# Fitting a minibinder to a bacterial DinB-like protein

How can a small protein satisfy a surface where opposite charges lie among aromatic rings, polar groups and nonpolar side chains? Covering nonpolar atoms is generally favorable, but a polar group taken out of water needs a new partner. That is the problem posed by this site on a bacterial DinB-like domain-containing protein. All structures and outcomes here are a model's predictions, not laboratory measurements.

Target: MAARPSDKEFAAYYARYVSLVPESDVLSALESQIGVIERIARSVSRERETYRYAAGKWSIREVFGHLIDGERVFGHRAFCISRGEAAPLPKFDENAYVAESRYNDCALADLLAEFAGIRHSNLTFLRRLTEEDWQRFGTASDNPVSVRALAFIMAGHVRHHLNVLHASYGVSPAA

Starting binder, 77 residues: RKVLSENSMTEKEMKAVNLAIRRGFSEGLLAYFNVLFDDGPKSEFDEEHFLRIAEAIREEEGEKDAEAFLSLIREVQ

Computed backbone of the complex, before any changes:
Amino acid sequence: MAARPSDKEFAAYYARYVSLVPESDVLSALESQIGVIERIARSVSRERETYRYAAGKWSIREVFGHLIDGERVFGHRAFCISRGEAAPLPKFDENAYVAESRYNDCALADLLAEFAGIRHSNLTFLRRLTEEDWQRFGTASDNPVSVRALAFIMAGHVRHHLNVLHASYGVSPAA
Amino acid sequence: RKVLSENSMTEKEMKAVNLAIRRGFSEGLLAYFNVLFDDGPKSEFDEEHFLRIAEAIREEEGEKDAEAFLSLIREVQ
Repeated sequence: MAARPSDKEFAAYYARYVSLVPESDVLSALESQIGVIERIARSVSRERETYRYAAGKWSIREVFGHLIDGERVFGHRAFCISRGEAAPLPKFDENAYVAESRYNDCALADLLAEFAGIRHSNLTFLRRLTEEDWQRFGTASDNPVSVRALAFIMAGHVRHHLNVLHASYGVSPAA
Repeated sequence: RKVLSENSMTEKEMKAVNLAIRRGFSEGLLAYFNVLFDDGPKSEFDEEHFLRIAEAIREEEGEKDAEAFLSLIREVQ
């Protein structure tokens, strides 16, 4: 089980995500999110899937697509760093990625299935990590980050965007 | 096309967050400042958006926290 990262294990920007994960068992939190996302996605009518709360903001489809992008990027960072990768890992330009994505052409159900598939793959990998692996550091976006910090960031990043969907798009989580 | 930093935040946004921290806002309540300042294309603060976020806070955190959020955001304006 990965211990909670200290504040030296991630760039200060990521504190906003790590703070959303009060659990000690981050893998259980990551697994539970598959069902949460499924339930929330099912609550969005087909007509609302392309809704934007303001001009220039992402649609609901694009928010879910961004969760997919994050799962790939943060999962890949965790994978590389756990394997001892010494080279700096690429930055993540989330706006540019969504702009090139065509997520608005994808039904939300298909995006949900894609997220779930990547999350399951990441969980299978993360469950194999040793205590030593969890504590390894690498460089991403010009900042040091540990493998366990990335797991907490993955969980918190999803929670942040569920808060965005609720507060800005009116997509209520089941109370 | 401008590449946005993962840790980018405007001076006004940082002032609001720092003020909330000084006032002892919980981590749960502070998370809603990140909703307000969500990445993606930046837009001006608008009151309809503030009110929607405050309603979500009211549902999740309670009336006192929702009013504390609104009061602080209006003060920073």

Each variant is made from the best design so far and compared with it.

## The helices and the N-terminal loop

Problem: What does V35->S + E60->I do, in binder helices 2 and 3?

Solution: The predicted effect is negative. Originally, V35 rests against target N163 and V164, and E60 against target H166; the variant cannot be placed reliably. Serine may be too small and polar to replace valine, but either edit could be responsible.

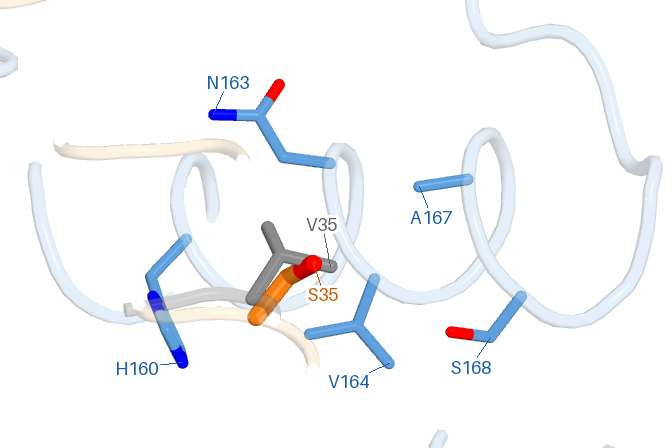
V35->S near target N163 and V164, with the old side chain gray, the new one orange and target residues blue. The close-ups each come from a single predicted structure, whose polar contacts are dashed; only those that persist from model to model count as bonds in the text.

Problem: How does A31->R + N34->F fare in helix 2?

Solution: Its predicted effect is positive, and both edits carry forward. A31 only grazes target L20 and N163, whereas R31 packs against L20. F34, like the asparagine before it, lies against target R16. Arginine's long hydrocarbon stem plausibly suits leucine, and an aromatic ring can stack on a guanidinium group, though neither edit is tested alone.

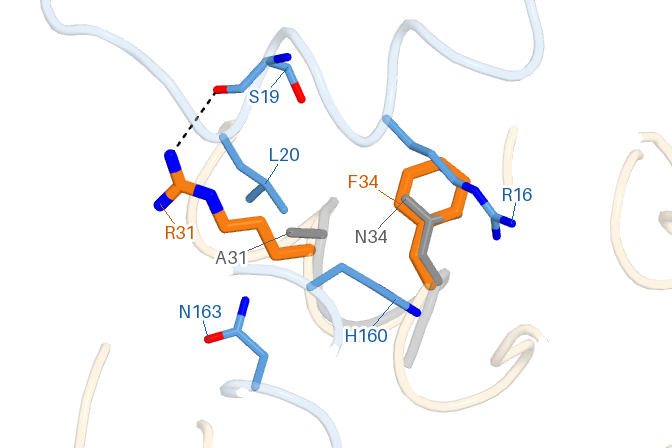
A31->R + N34->F with target R16, L20 and N163.

Problem: What follows from E6->W + D38->M, both in binder loops?

Solution: The predicted effect is strongly negative. E6 forms a salt bridge with target R77 and hydrogen bonds with target Y13, Y14 and S141. D38 pairs with target K57 and hydrogen-bonds to target Y53. The variant has no dependable placement, perhaps because hydrophobic side chains cannot replace one or both carboxylates.

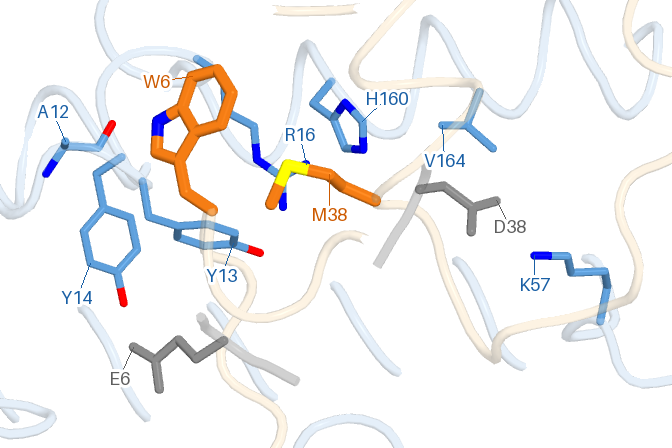
E6->W + D38->M laid onto the earlier pose, with target Y13, Y14 and K57.

## The loop after helix 2 and its surroundings

Problem: What does the loop edit P41->I do?

Solution: It has a negative predicted effect. P41 nestles against target G56, W58 and N95, while its backbone hydrogen-bonds to target K57. Isoleucine merely brushes G56 and K57, and binder D39 loses its hydrogen bonds to target Y13 and Y17. Proline's ring restricts the backbone and may hold this loop in shape.

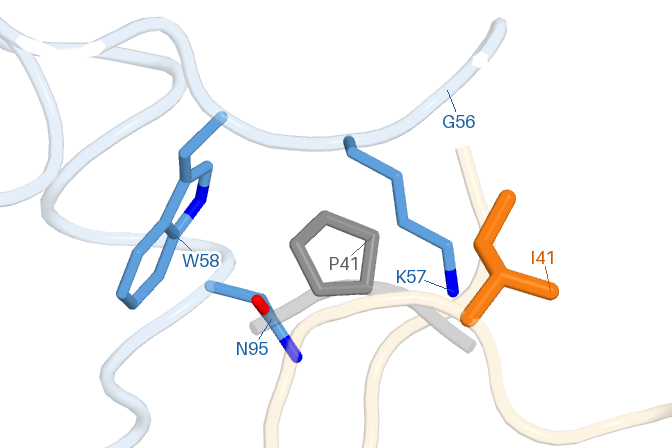
P41->I beside target G56, K57, W58 and N95.

Problem: How do the loop edits N7->F + D39->Q compare?

Solution: The predicted effect is neutral, and neither is kept. F7 packs against target Y13, which N7 hardly reaches. D39 hydrogen-bonds to target Y13, Y17 and H161 and pairs with target R16, but lies near the negative target E94. Uncharged Q39 instead hydrogen-bonds to E94 and touches target W58, while binder P41 loses some packing. Gains and losses may cancel.

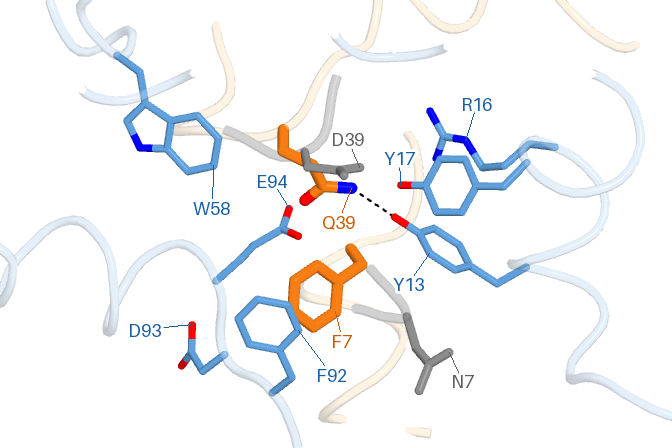
N7->F + D39->Q with target Y13, W58 and E94.

Problem: What comes of S5->R + R31->W, in the N-terminal loop and helix 2?

Solution: This pair is predicted to be neutral and is set aside. Position 5 goes from marginal contact to nothing steady. W31 retains packing against target L20 and adds a hydrogen bond to target S19. Elsewhere, binder D38 gains contacts while binder Y32 and D39 lose some, suggesting a rearrangement without net benefit.

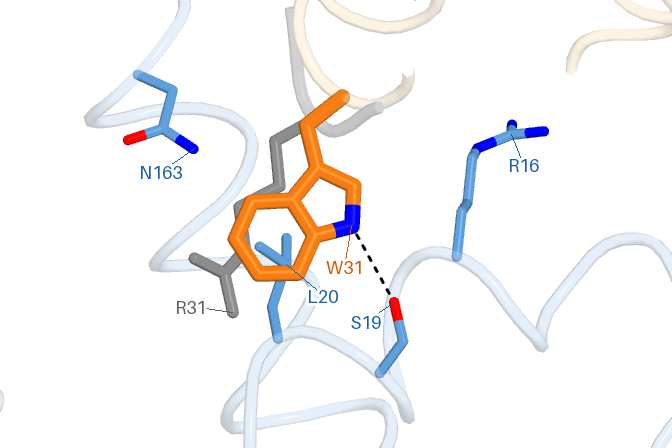
R31->W beside target S19 and L20.

Problem: What happens with V35->H in helix 2?

Solution: A strongly negative effect is predicted. Valine's packing against target N163 and V164 gives way to an uncertain pose. Histidine is larger and more polar, so this single edit suggests that the spot prefers a compact, nonpolar side chain.

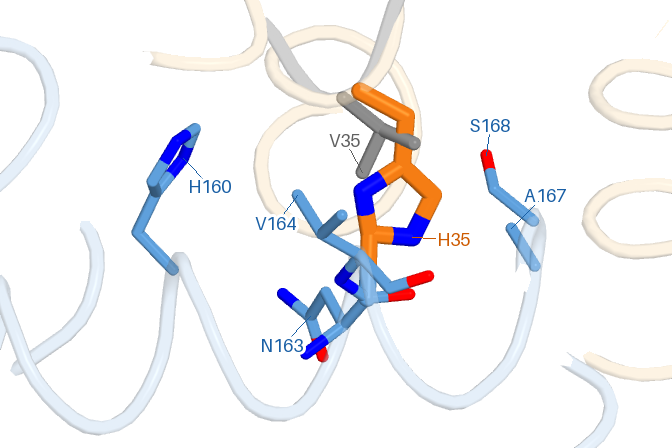
V35->H near target H160, N163 and V164.

Problem: What about V35->N + D39->Y, spanning helix 2 and the following loop?

Solution: The predicted effect is strongly negative, with no trustworthy pose. Asparagine puts an amide where valine meets target V164, and tyrosine removes the charge that pairs with target R16. This fits a nonpolar preference at position 35, although the bulky Y39 could also contribute.

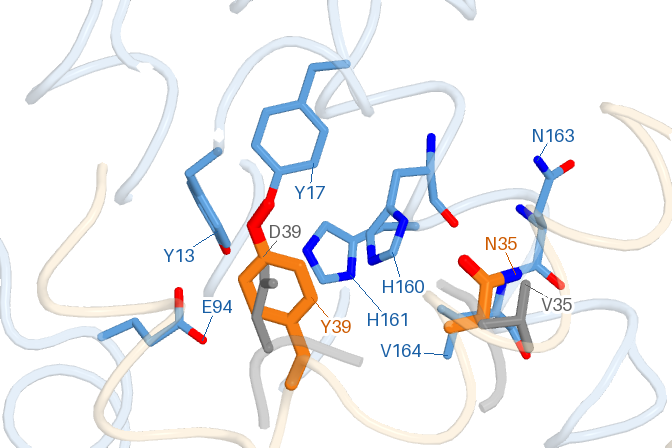
V35->N + D39->Y with target Y13, Y17, N163 and V164.

Problem: How does S43->F fare, farther along the loop?

Solution: Its predicted effect is negative. Serine lightly touches target A55 and K57; phenylalanine finds no steady partner. Binder Y32 gains contacts, but binder P41 leaves target W58 and N95, and binder D39 loses its bond to target Y13. A large hydrophobic group may unsettle the loop.

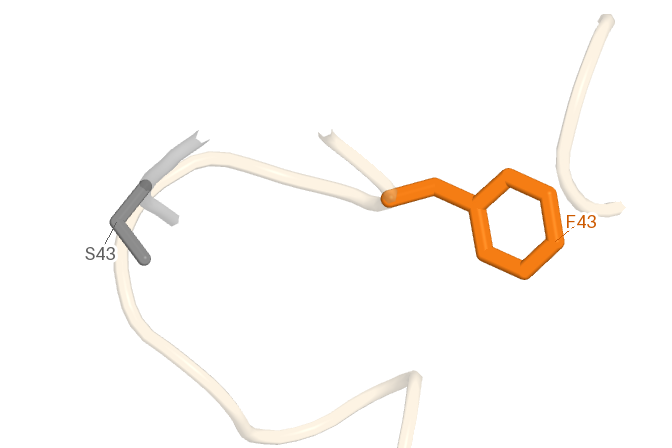
S43->F, with the old binder laid onto the new pose.

Problem: What does P41->L do in the same loop?

Solution: The effect is predicted to be negative. Leucine keeps none of proline's contacts with target G56, K57, W58 and N95, and binder D39 again parts from target Y13 and Y17. Together with the isoleucine result, this suggests that proline's geometry matters more than hydrophobicity.

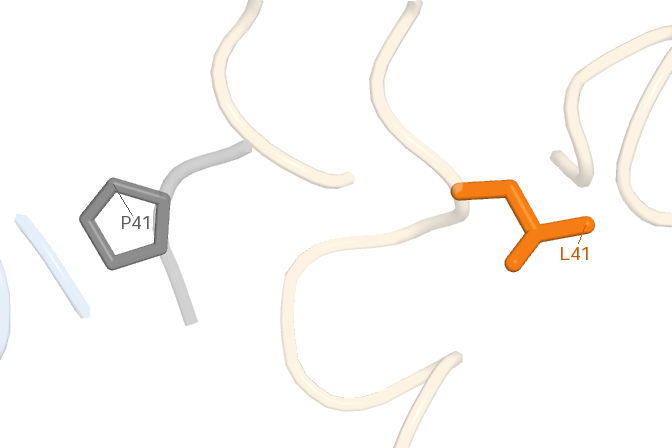
P41->L, with the old binder superimposed on the new pose.

Problem: What results from D38->F + H49->S, in the loop and helix 3?

Solution: The pair has a strongly negative predicted effect and no reliable placement. Phenylalanine cannot reproduce D38's salt bridge to target K57. Serine may be too short to replace H49, which lies against target Y53 and hydrogen-bonds to target S168. Their contributions cannot be separated.

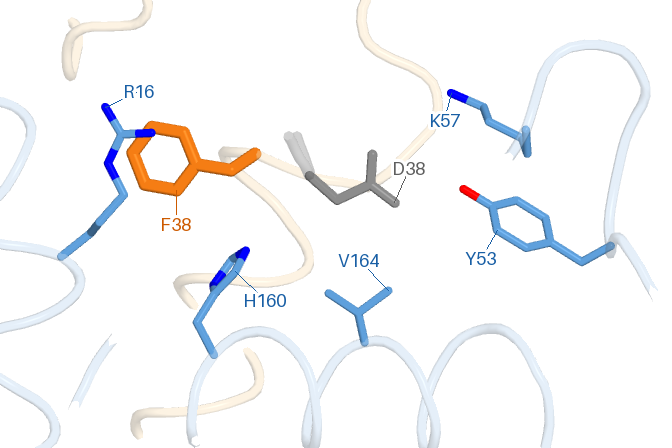
D38->F among target R16, Y53, K57 and H160.

Problem: How does F34->M + D39->G affect helix 2 and the loop?

Solution: The predicted effect is strongly negative, leaving the pose unresolved. The edits remove the ring beside target R16 and the carboxylate that bonds to target Y13, R16, Y17 and H161. Either loss, or glycine's added flexibility, could account for the result.

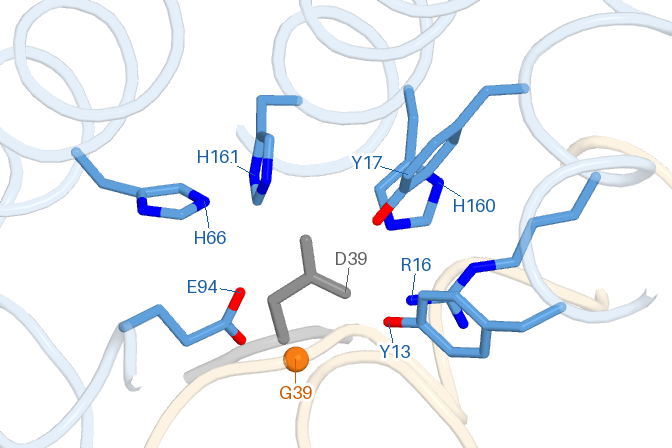
D39->G with target Y13, R16, Y17 and H161.

Problem: What does S43->L + E60->L do, in the loop and helix 3?

Solution: Its predicted effect is strongly negative. S43 skims target A55 and K57, and E60 rests against target H166; with leucines there, no convincing complex emerges. Both positions may prefer polar side chains, consistent with their earlier hydrophobic replacements.

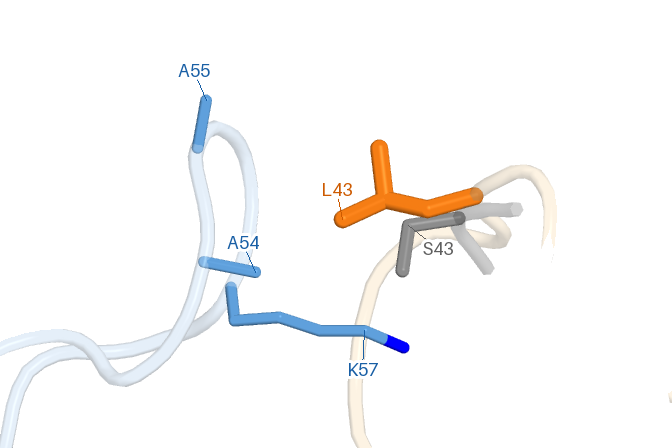
S43->L near target A54, A55 and K57.

Problem: What follows from the loop edit K42->F?

Solution: A strongly negative effect is predicted, and the binder's placement becomes uncertain. K42 makes only glancing contact with target K57, so direct contacts do not explain a change this large.

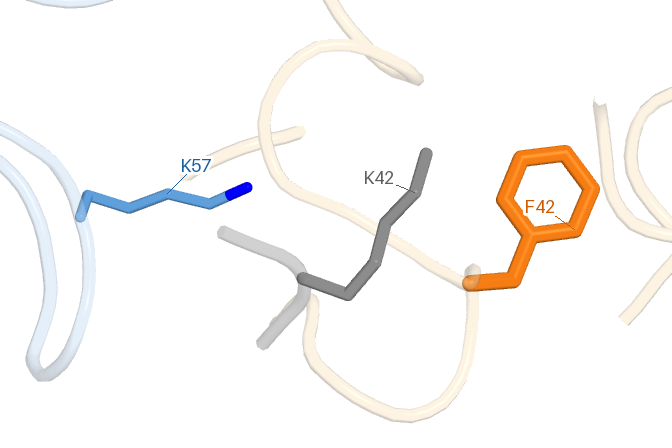
K42->F laid onto the earlier pose, beside target K57.

Problem: How does the loop edit G40->N fare?

Solution: The predicted effect is strongly positive, and N40 carries forward. Glycine scarcely meets target K57, W58 and N95. Asparagine packs against W58, forms a backbone-to-backbone hydrogen bond with it, and hydrogen-bonds to target E94. These contacts plausibly anchor the loop, with a neutral amide suiting the nearby acid. Binder D38 gains a hydrogen bond to target H160. Binder D39 escapes E94's like charge but loses its bonds to target Y13 and Y17, so those bonds appear dispensable here.

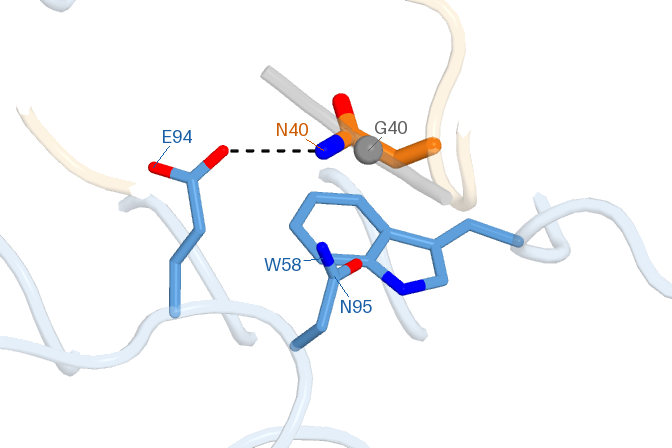
G40->N with target W58, E94 and N95.

## The flanks of the interface

Problem: What does S8->E do in the N-terminal loop?

Solution: The predicted effect is neutral, so serine stays. Its faint contact with target Y13 disappears, and binder E6 stops packing against target Y14. Position 8 seems to contribute little with either side chain.

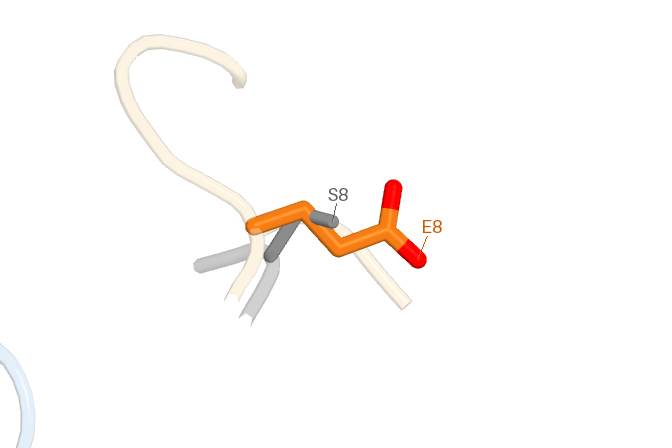
S8->E, with no target residue close enough to draw.

Problem: What comes of A56->V + K64->E, in helices 3 and 4?

Solution: The predicted effect is positive, and both edits are kept. Valine, like alanine, touches target A167 and may fill that space more fully. Position 64 has no lasting target contact before or after its charge reversal. Binder E6, D38 and D39 lose some hydrogen bonding, so the contacts do not clearly explain the gain or assign it to either edit.

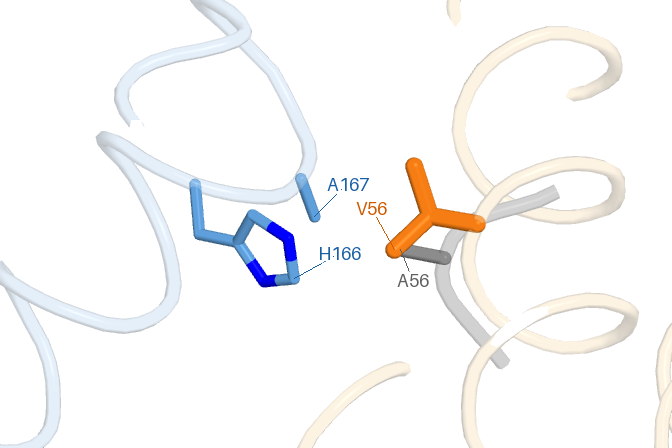
A56->V beside target H166 and A167.

## The whole interface

The best design overall carries A31->R + N34->F + G40->N + A56->V + K64->E. Relative to the start, the predicted effect is strongly positive, and the interface is modelled with confidence.

Final binder: RKVLSENSMTEKEMKAVNLAIRRGFSEGLLRYFFVLFDDNPKSEFDEEHFLRIAEVIREEEGEEDAEAFLSLIREVQ

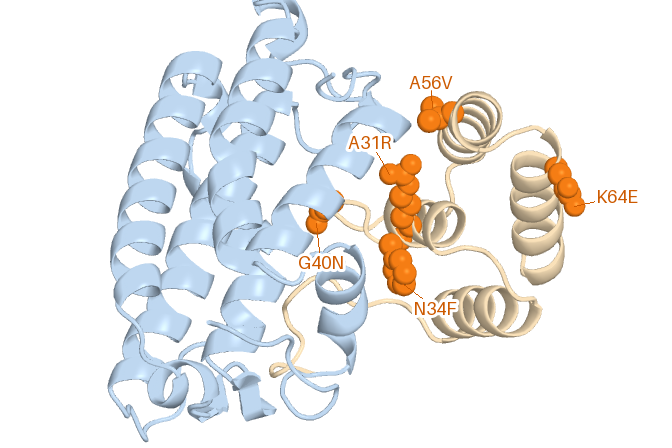
The final complex, with the target pale blue, the binder pale orange and side chains that differ from the start as orange spheres.

On the binder's helices, the predictions favor compact, nonpolar V35 against target N163 and V164. The favored design also places aromatic F34 against target R16, Y32 and V56 against target A167, and H49 against target Y53 and S168, while R31 now hydrogen-bonds to target N163. Support for positions 31, 34, 49 and 56 comes only from paired edits, and Y32 is untested.

In the central loop, the clearest preferences are an amide at 40, meeting target W58, E94 and N95, and proline at 41, beside target K57. Binder acids E6, D38 and D39 finish paired with target R77, R16 and K57, respectively, although the aspartates' partners shift between models and glutamine at 39 is tolerated in one paired variant.

The predictions disfavor polar replacements for V35, isoleucine or leucine at 41, and phenylalanine at 42 or 43. Paired edits also caution against hydrophobic replacements for E6, D38 and E60. Overall, they favor close helix packing beside a largely polar loop shaped to meet the target's backbone and charges.